Side-chain swaps in a minibinder against a YbaB/EbfC family protein

The target was a YbaB/EbfC family DNA-binding protein from Pseudonocardiaceae.

Target sequence: MDLDDLENMVDDWDRSAQRQLAGFQAMGEQVQQLSARGEAEQGAVVVTVGPNGIPTDVSMTAKVRQLSPEQIAAAVLTAMRAAQAEYSRRLGEIMAETVGPDDPVTRHVVAEAQKTFPAPEPEAAPPPATEPEDPDDFSGNSWLEKDR

Starting binder: SKREKLLKLIDRIERAKDSIIDKLERTLRPSGLFEALAEFIFSRVVDYLEPKEDEIVDAIEKALEDD

Predicted complex (target, then binder):
């Protein structure tokens, strides 16, 4: 192997390594700016998360006055989980665009993010009413809206 | 000389590796990723780069021995 061949090997290695570094630099810039929102109670509660999926803001509308304290607490957790799932999804998009969709690092990061912040159940359709009037449901009928 | 150029190639690739590793660490540390994930990424990139760099250094060292 002559000197020109060895120089080419070093050049190729360096070019490949610089390309990989540039992908992670682009990733780092975009992840630092990443935030995501989630909502509950038809937008009455909105949670925003920032880096690492850490909540940075909780906002509420006047609609929460129609909710019990327990319902508000549950809405915050629901909105937070939705925000974190969206964060995970956005992180996956950033990794695919910067590092590459097929890179083993991208696949690992996406998998770990989904384990940490699982997507909520699909909301593609309202749950079908399996039974509109279960006798047990009637026991909780604070719906004063009688079927009359 | 050929020997001098071969020694410069080793120096060049080692410096490039050190520079890339330093820049990668400085990129990942403030990225907002979990520490364990940043460490995983760092380890995987190093595991990709070092065996390839070692192969090239070995080839250069064999060329130096023929001198």
């Amino acid at each position: 192997m002559d000197l020109d061949d060895l120089e080419n090997m070093v050049d190729d290695w360096d070019r490949s390594a610089q390309r990989q570094l540039a992908g992670f630099q682009a990733m780092g810039e975009q992840v630092q700016q990443l935030s995501a929102r989630g909502e509950a109670e038809q937008g009455a509660v909105v949670v925003t998360v920032g880096p690492n999926g850490i909540p940075t803001d909780v906002s509420m509308t006047a609609k929460v006055r129609q909710l019990s304290p327990e319902q508000i607490a549950a809405a915050v957790l629901t909105a937070m989980r939705a925000a974190q799932a969206e964060y995970s999804r956005r992180l996956g998009e950033i990794m695919a665009e910067t590092v590459g969709p097929d890179d083993p690092v991208t696949r690992h990061v996406v998998a770990e993010a989904q384990k940490t912040f699982p997507a909520p159940e699909p909301e593609a359709a309202p749950p079908p009413a399996t039974e509109p009037e279960d006798p047990d449901d009637f026991s909780g009928n604070s719906w004063l809206e009688k079927d009359r | 000389s050929k020997r001098e150029k071969l020694l410069k190639l080793i120096d060049r690739i080692e410096r490039a590796k050190d520079s890339i590793i330093d820049k990668l660490e400085r990129t990942l540390r403030p990225s907002g990723l979990f520490e364990a994930l940043a460490e995983f990424i760092f380890s995987r990139v190093v595991d990709y780069l070092e065996p390839k760099e070692d192969e090239i250094v070995d080839a250069i060292e064999k060329a130096l021995e023929d001198d």

Every structure and outcome here came from computational prediction, and none was measured in an assay.

1. The first design was L33M + K52R. Binder L33, in the loop between the two helices, had packed against target M27 and L91, while K52 grazed target W13. Of the two designs, the starting one was the better predicted binder and remained the incumbent. M33 reached target V31 but gave up L91 and a backbone hydrogen bond to N52, and R52 made only glancing contacts. Flexible methionine may have fitted this hydrophobic patch less well than branched leucine.

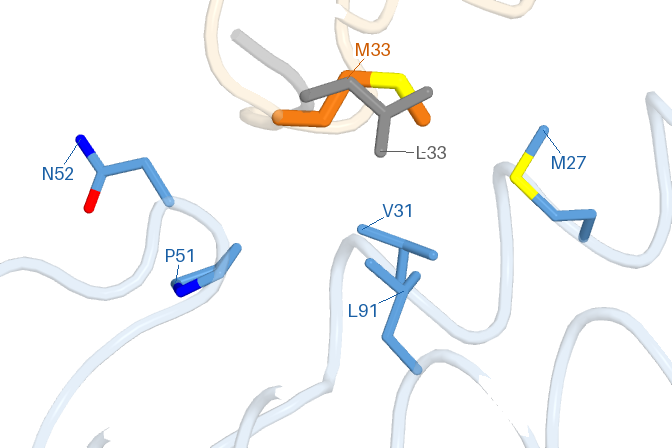
L33M beside target M27, V31, N52 and L91, with the old side chain gray, the new one orange and target residues blue. Only one of the repeated predictions is pictured each time, with dashes for its possible hydrogen bonds; only those that persist from model to model count as bonds in the text.

2. L6V + R12L changed the first helix, where binder L6 had rested on target L3, and R12 had lain against target V10 and formed a salt bridge with D11. The variant probably bound less well, by the prediction. V6 scarcely reached L3, and L12 kept V10 but could not pair with D11. Either loss could have accounted for the decline.

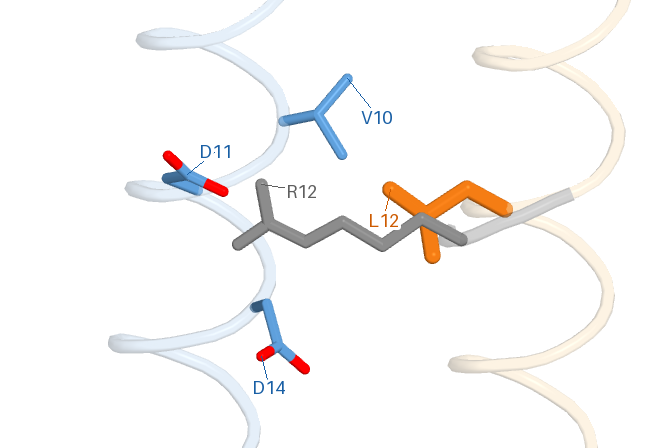
R12L with target V10, D11 and D14.

3. In I13A + E53M, both original residues had touched target W13, and I13 had also met V10. The swaps were predicted to leave binding about intact, and the incumbent stayed. A13 retained only V10, while M53 still lay against W13. Several other binder residues covered that tryptophan, which may have cushioned the change, or the methionine may have compensated for the smaller alanine.

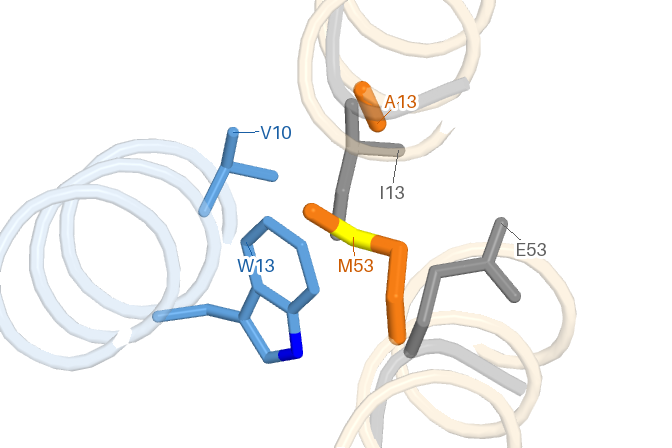
I13A and E53M around target V10 and W13.

4. I13A + L33M combined the swap at I13, beside target V10 and W13, with that at L33, beside target M27 and L91. Predicted affinity declined from the incumbent's. A13 again lost W13, and M33 again exchanged L91 and the N52 hydrogen bond for V31. Since I13A had been tolerated alongside E53M, whereas both designs containing L33M had fallen, the methionine was the likelier cause.

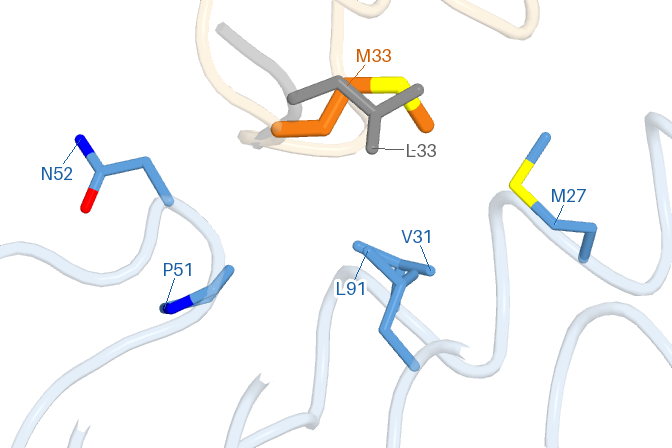
L33M among target M27, V31, P51, N52 and L91.

5. Next came P30R + F40W. Binder P30, near the end of the first helix, had made a backbone hydrogen bond to target Q32, and F40, in the second helix, had leaned on target H108. Predicted binding went up, and this design became the incumbent. R30 kept the hydrogen bond, and W40 spanned both V105 and H108. Binder S31 and L33 settled against target V31, although the backbone of binder residues 33 and 34 lost its hydrogen bonds to N52. The broader indole plausibly buried more surface, but removing proline may also have let the helix end adjust.

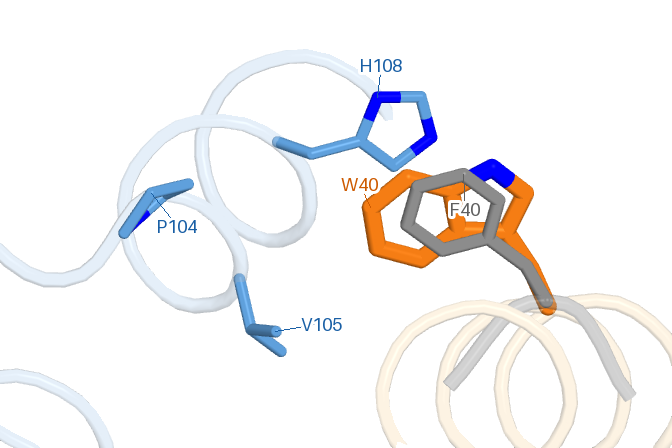
F40W with target P104, V105 and H108.

6. S31T + A63L replaced a serine lying against target G28 and V31, and an alanine that brushed target L6. Of the pair, the incumbent was predicted to bind better. T31 added target M27, and L63 met target D2. These extra contacts did not explain the drop, though a β-branched residue at a helix end and a leucine beside an aspartate were both possible liabilities.

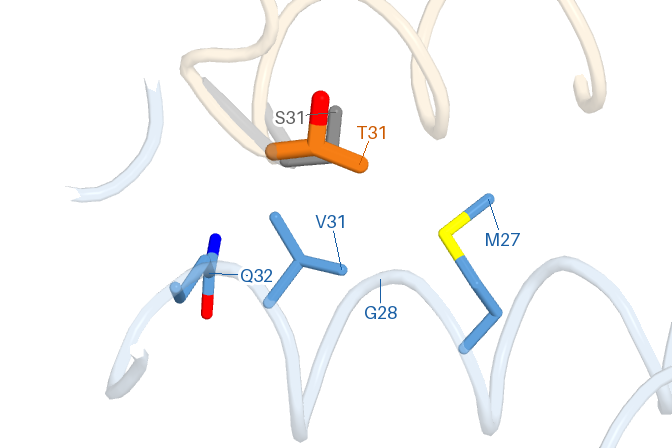
S31T near target M27, G28, V31 and Q32.

7. K17Y + T27H put rings into the first helix, where K17 had touched target W13 and T27 had touched target Q25. In the prediction, the variant bound far more weakly. Y17 still contacted W13, and H27 kept Q25 while adding L21. Nothing in the contacts accounted for so large a fall; one or both rings may have been awkward to accommodate.

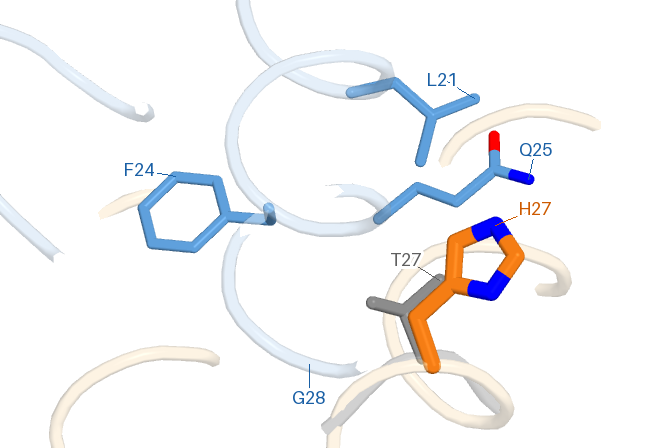
T27H with target L21, F24, Q25 and G28.

8. L24R + F34L altered a leucine packed on target F24 and a loop phenylalanine lying against target N52 and F117. The swaps sharply lowered predicted binding. The binder shifted on the target: R24 left F24 and only skimmed L144, L34 moved to V31, and binder I20 and T27 lost contacts. Placing a charge against the aromatic F24 was a plausible cause, though it was not tested alone.

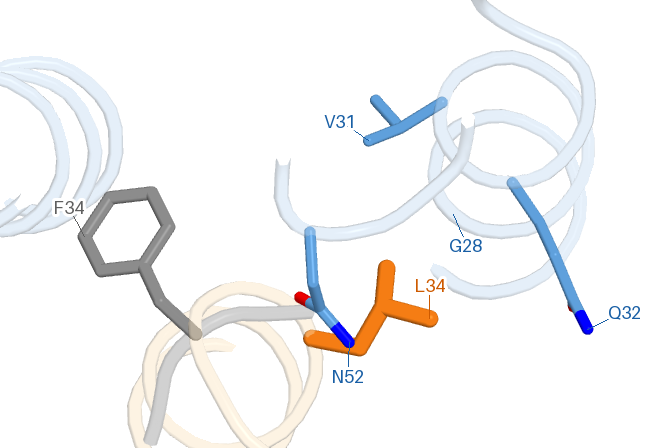
F34L near target G28, V31, Q32 and N52, with the old binder laid onto the new pose.

9. In L9M + I60T, binder L9 had fitted against target L6, E7 and V10, and binder I60 against target L6. Computed affinity fell below the incumbent's. M9 lost V10 and T60 hardly reached L6, although binder R12 gained a salt bridge to target D14. The new ion pair apparently did not repay the thinner hydrophobic packing.

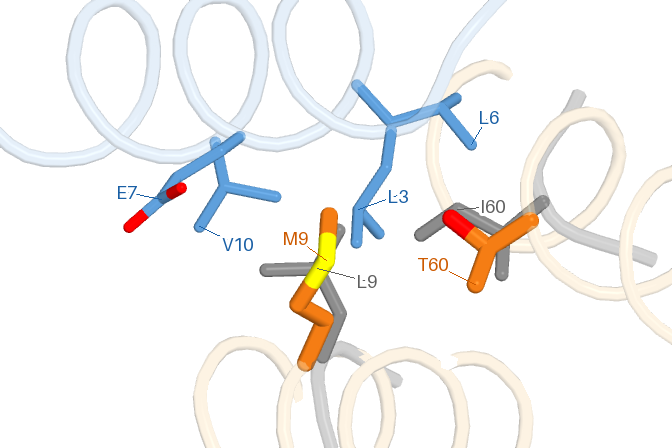
L9M and I60T around target L3, L6, E7 and V10.

10. L6N + L24Q put amides in place of the leucines that had covered target L3 and F24. Predicted binding was down by a wide margin. N6 made only faint contact with target L3 and L6, whereas Q24 still met F24 and added L21. Proximity was seemingly not enough, since burying an amide against hydrocarbon costs it its hydrogen bonds to water. Both polar replacements of binder L24 had now accompanied large losses.

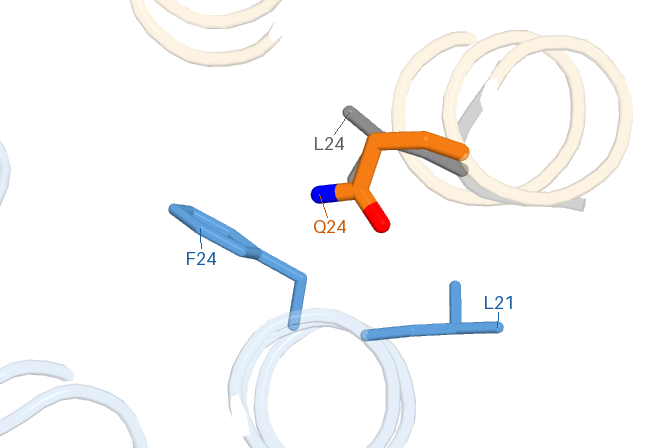
L24Q against target L21 and F24.

11. K23P + I41T involved both helices. Binder K23 had lain along target L21, and I41 had sat among target F24, V105 and V109. Of the two designs, the incumbent was by far the better predicted binder. P23 kept L21, but binder K17 and I20 lost target W13, consistent with proline distorting the helix. T41 lost V105 and brought a hydroxyl into a hydrophobic cluster, so both swaps were suspect.

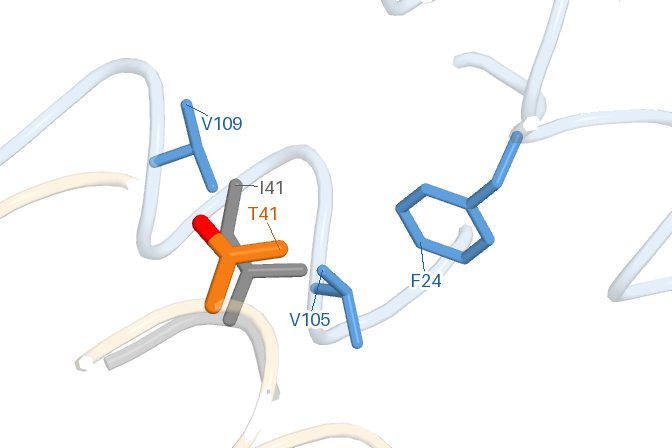
I41T among target F24, V105 and V109.

12. G32K + L33I returned to the loop, where G32 had brushed target P51 and N52, and L33 had engaged target M27, V31 and L91. The variant was expected to bind less well. K32 packed against P51, but I33 lost its whole hydrophobic patch and merely grazed N52. Isoleucine's different branching may have been responsible, or the loop may have needed glycine's backbone freedom to position residue 33.

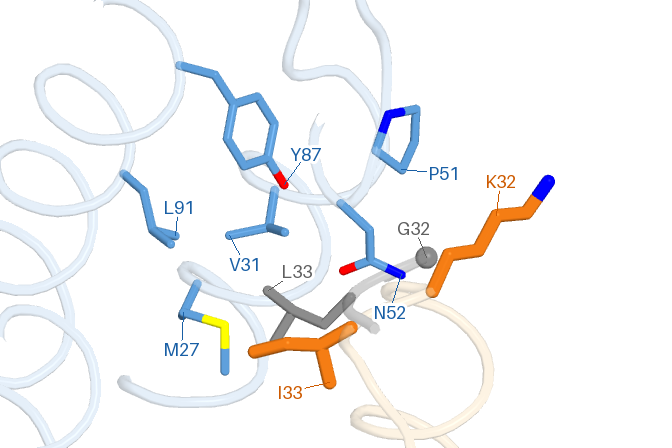
G32K and L33I near target M27, V31, P51, N52 and L91.

13. L6W + I41V enlarged the residue on target L3 and trimmed the one among target F24, V105 and V109. Introducing the pair lowered predicted binding. W6 found no partner beyond L3, and V41 no longer reached V109. As with threonine, a shorter side chain at binder position 41 covered only part of the cluster, suggesting that isoleucine's length mattered.

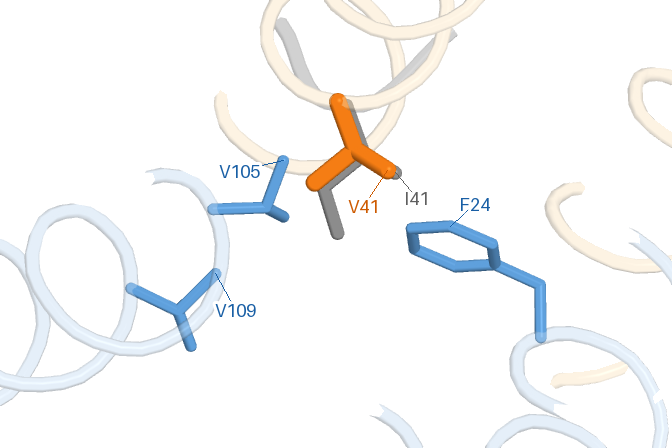
I41V with target F24, V105 and V109.

14. L33H + E53P replaced the loop leucine on target M27, V31 and L91, and the second-helix glutamate on target W13. Predicted affinity declined steeply. H33 touched M27 and L91 only lightly. P53 still met W13, but binder L49, one turn away, lost its backbone hydrogen bond to that tryptophan. A polar ring on a hydrophobic patch and a proline within a helix could each have contributed.

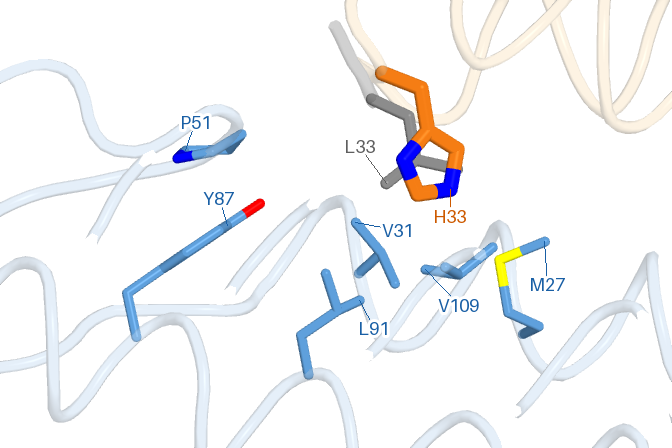
L33H near target M27, V31, Y87, L91 and V109.

15. F34A + Y48L removed two aromatic rings: binder F34 had rested on target N52 and F117, and Y48 had skimmed target Q20. Computed binding rose, making this the new incumbent. A34 only brushed N52, and L48 remained marginal at Q20. No new contact explained the gain. Still, the F34 ring was evidently dispensable, which pointed more firmly to L24R as the trouble in design 8.

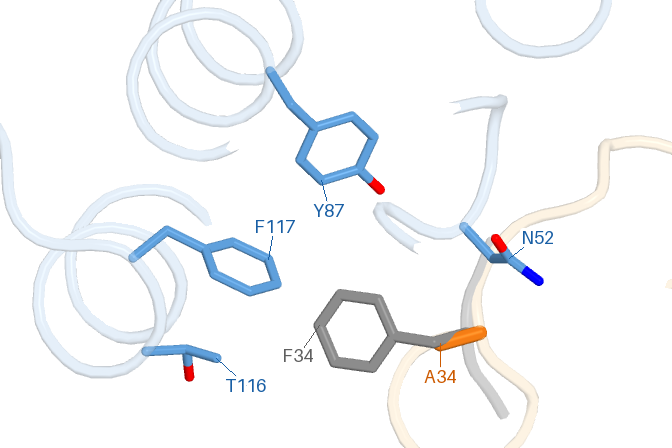
F34A with target N52, Y87, T116 and F117.

16. A36N + L48E, built on that incumbent, changed two second-helix residues. A36 had made no consistent target contact, and L48 had just reached target Q20. Of the two designs, the variant was the better predicted binder, and it took over. Neither N36 nor E48 engaged the target steadily, and binder G32 lost a backbone hydrogen bond to target N52. The contacts offered no explanation, though polar side chains may have suited these apparently exposed sites.

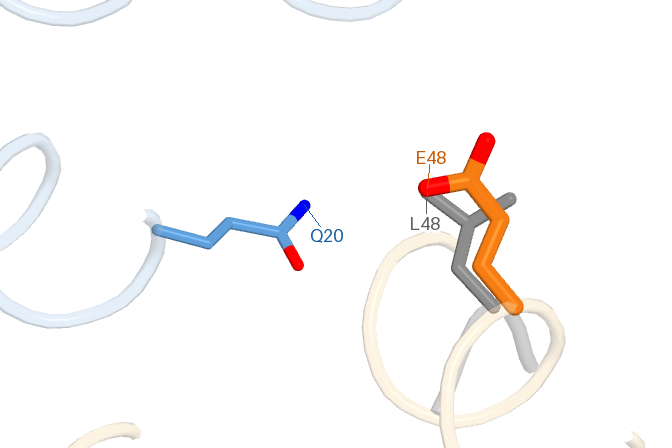
L48E near target Q20.

17. L6Y + L9F placed aromatics where binder L6 had touched target L3, and binder L9 had touched target L6, E7 and V10. The variant probably bound more weakly, according to the prediction. Y6 added target L6, but F9 lost V10, as M9 had, and binder L49 lost target A17 and its hydrogen bond to W13. The larger rings may have displaced the helices slightly.

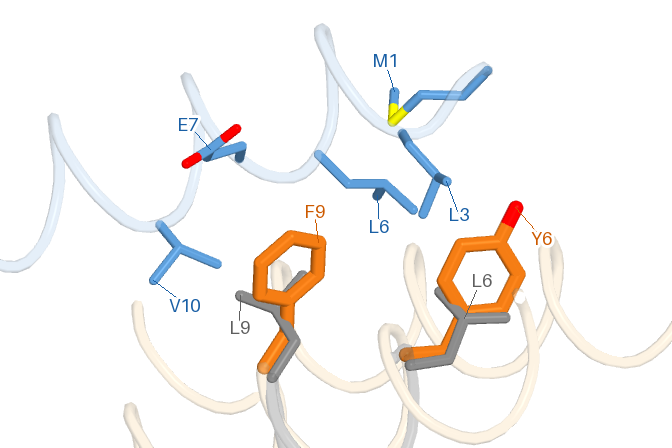
L6Y and L9F around target L3, L6, E7 and V10.

The best design overall was design 16, carrying P30R, F34A, A36N, F40W and Y48E relative to the start. It was predicted to bind far better than the starting design, with a confidently modelled interface.

Final binder: SKREKLLKLIDRIERAKDSIIDKLERTLRRSGLAENLAEWIFSRVVDELEPKEDEIVDAIEKALEDD

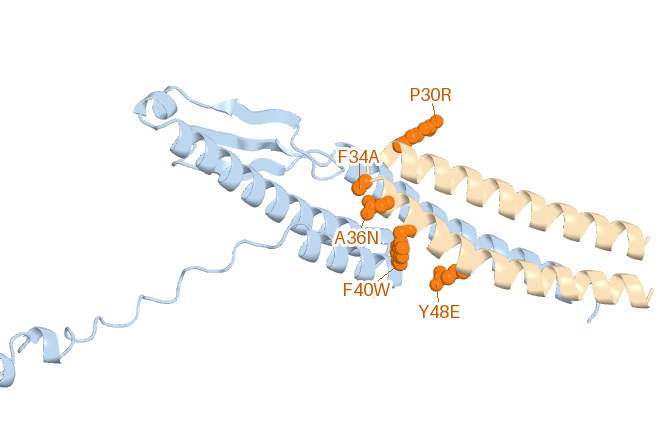
The final complex, with the target pale blue, the binder pale orange and the side chains that differ from the start as orange spheres.

Because the swaps came in pairs, preferences at single positions remain inferences. The predictions favored a continuous aliphatic face along the target's helical N-terminal region: binder L6, L9 and I60 over target L3, L6 and V10; binder I20, L49 and I56 around target W13; and binder L24 on target F24. Binder R12 supplied a salt bridge to target D11. Toward the loop, they favored leucine at binder position 33 against target M27 and V31, isoleucine at 41 among target F24, V105 and V109, and tryptophan at 40 across V105 and H108.

The best design also had arginine at binder position 30, alanine at 34 and polar residues at 36 and 48, where extensive side-chain packing appeared unnecessary. The predictions disfavored designs with polar residues at the hydrophobic binder positions 6, 24, 33, 41 and 60, shorter side chains at 41, added rings at 6, 9, 17 and 27, or prolines within the helices. Extra contacts alone were a poor guide to predicted binding.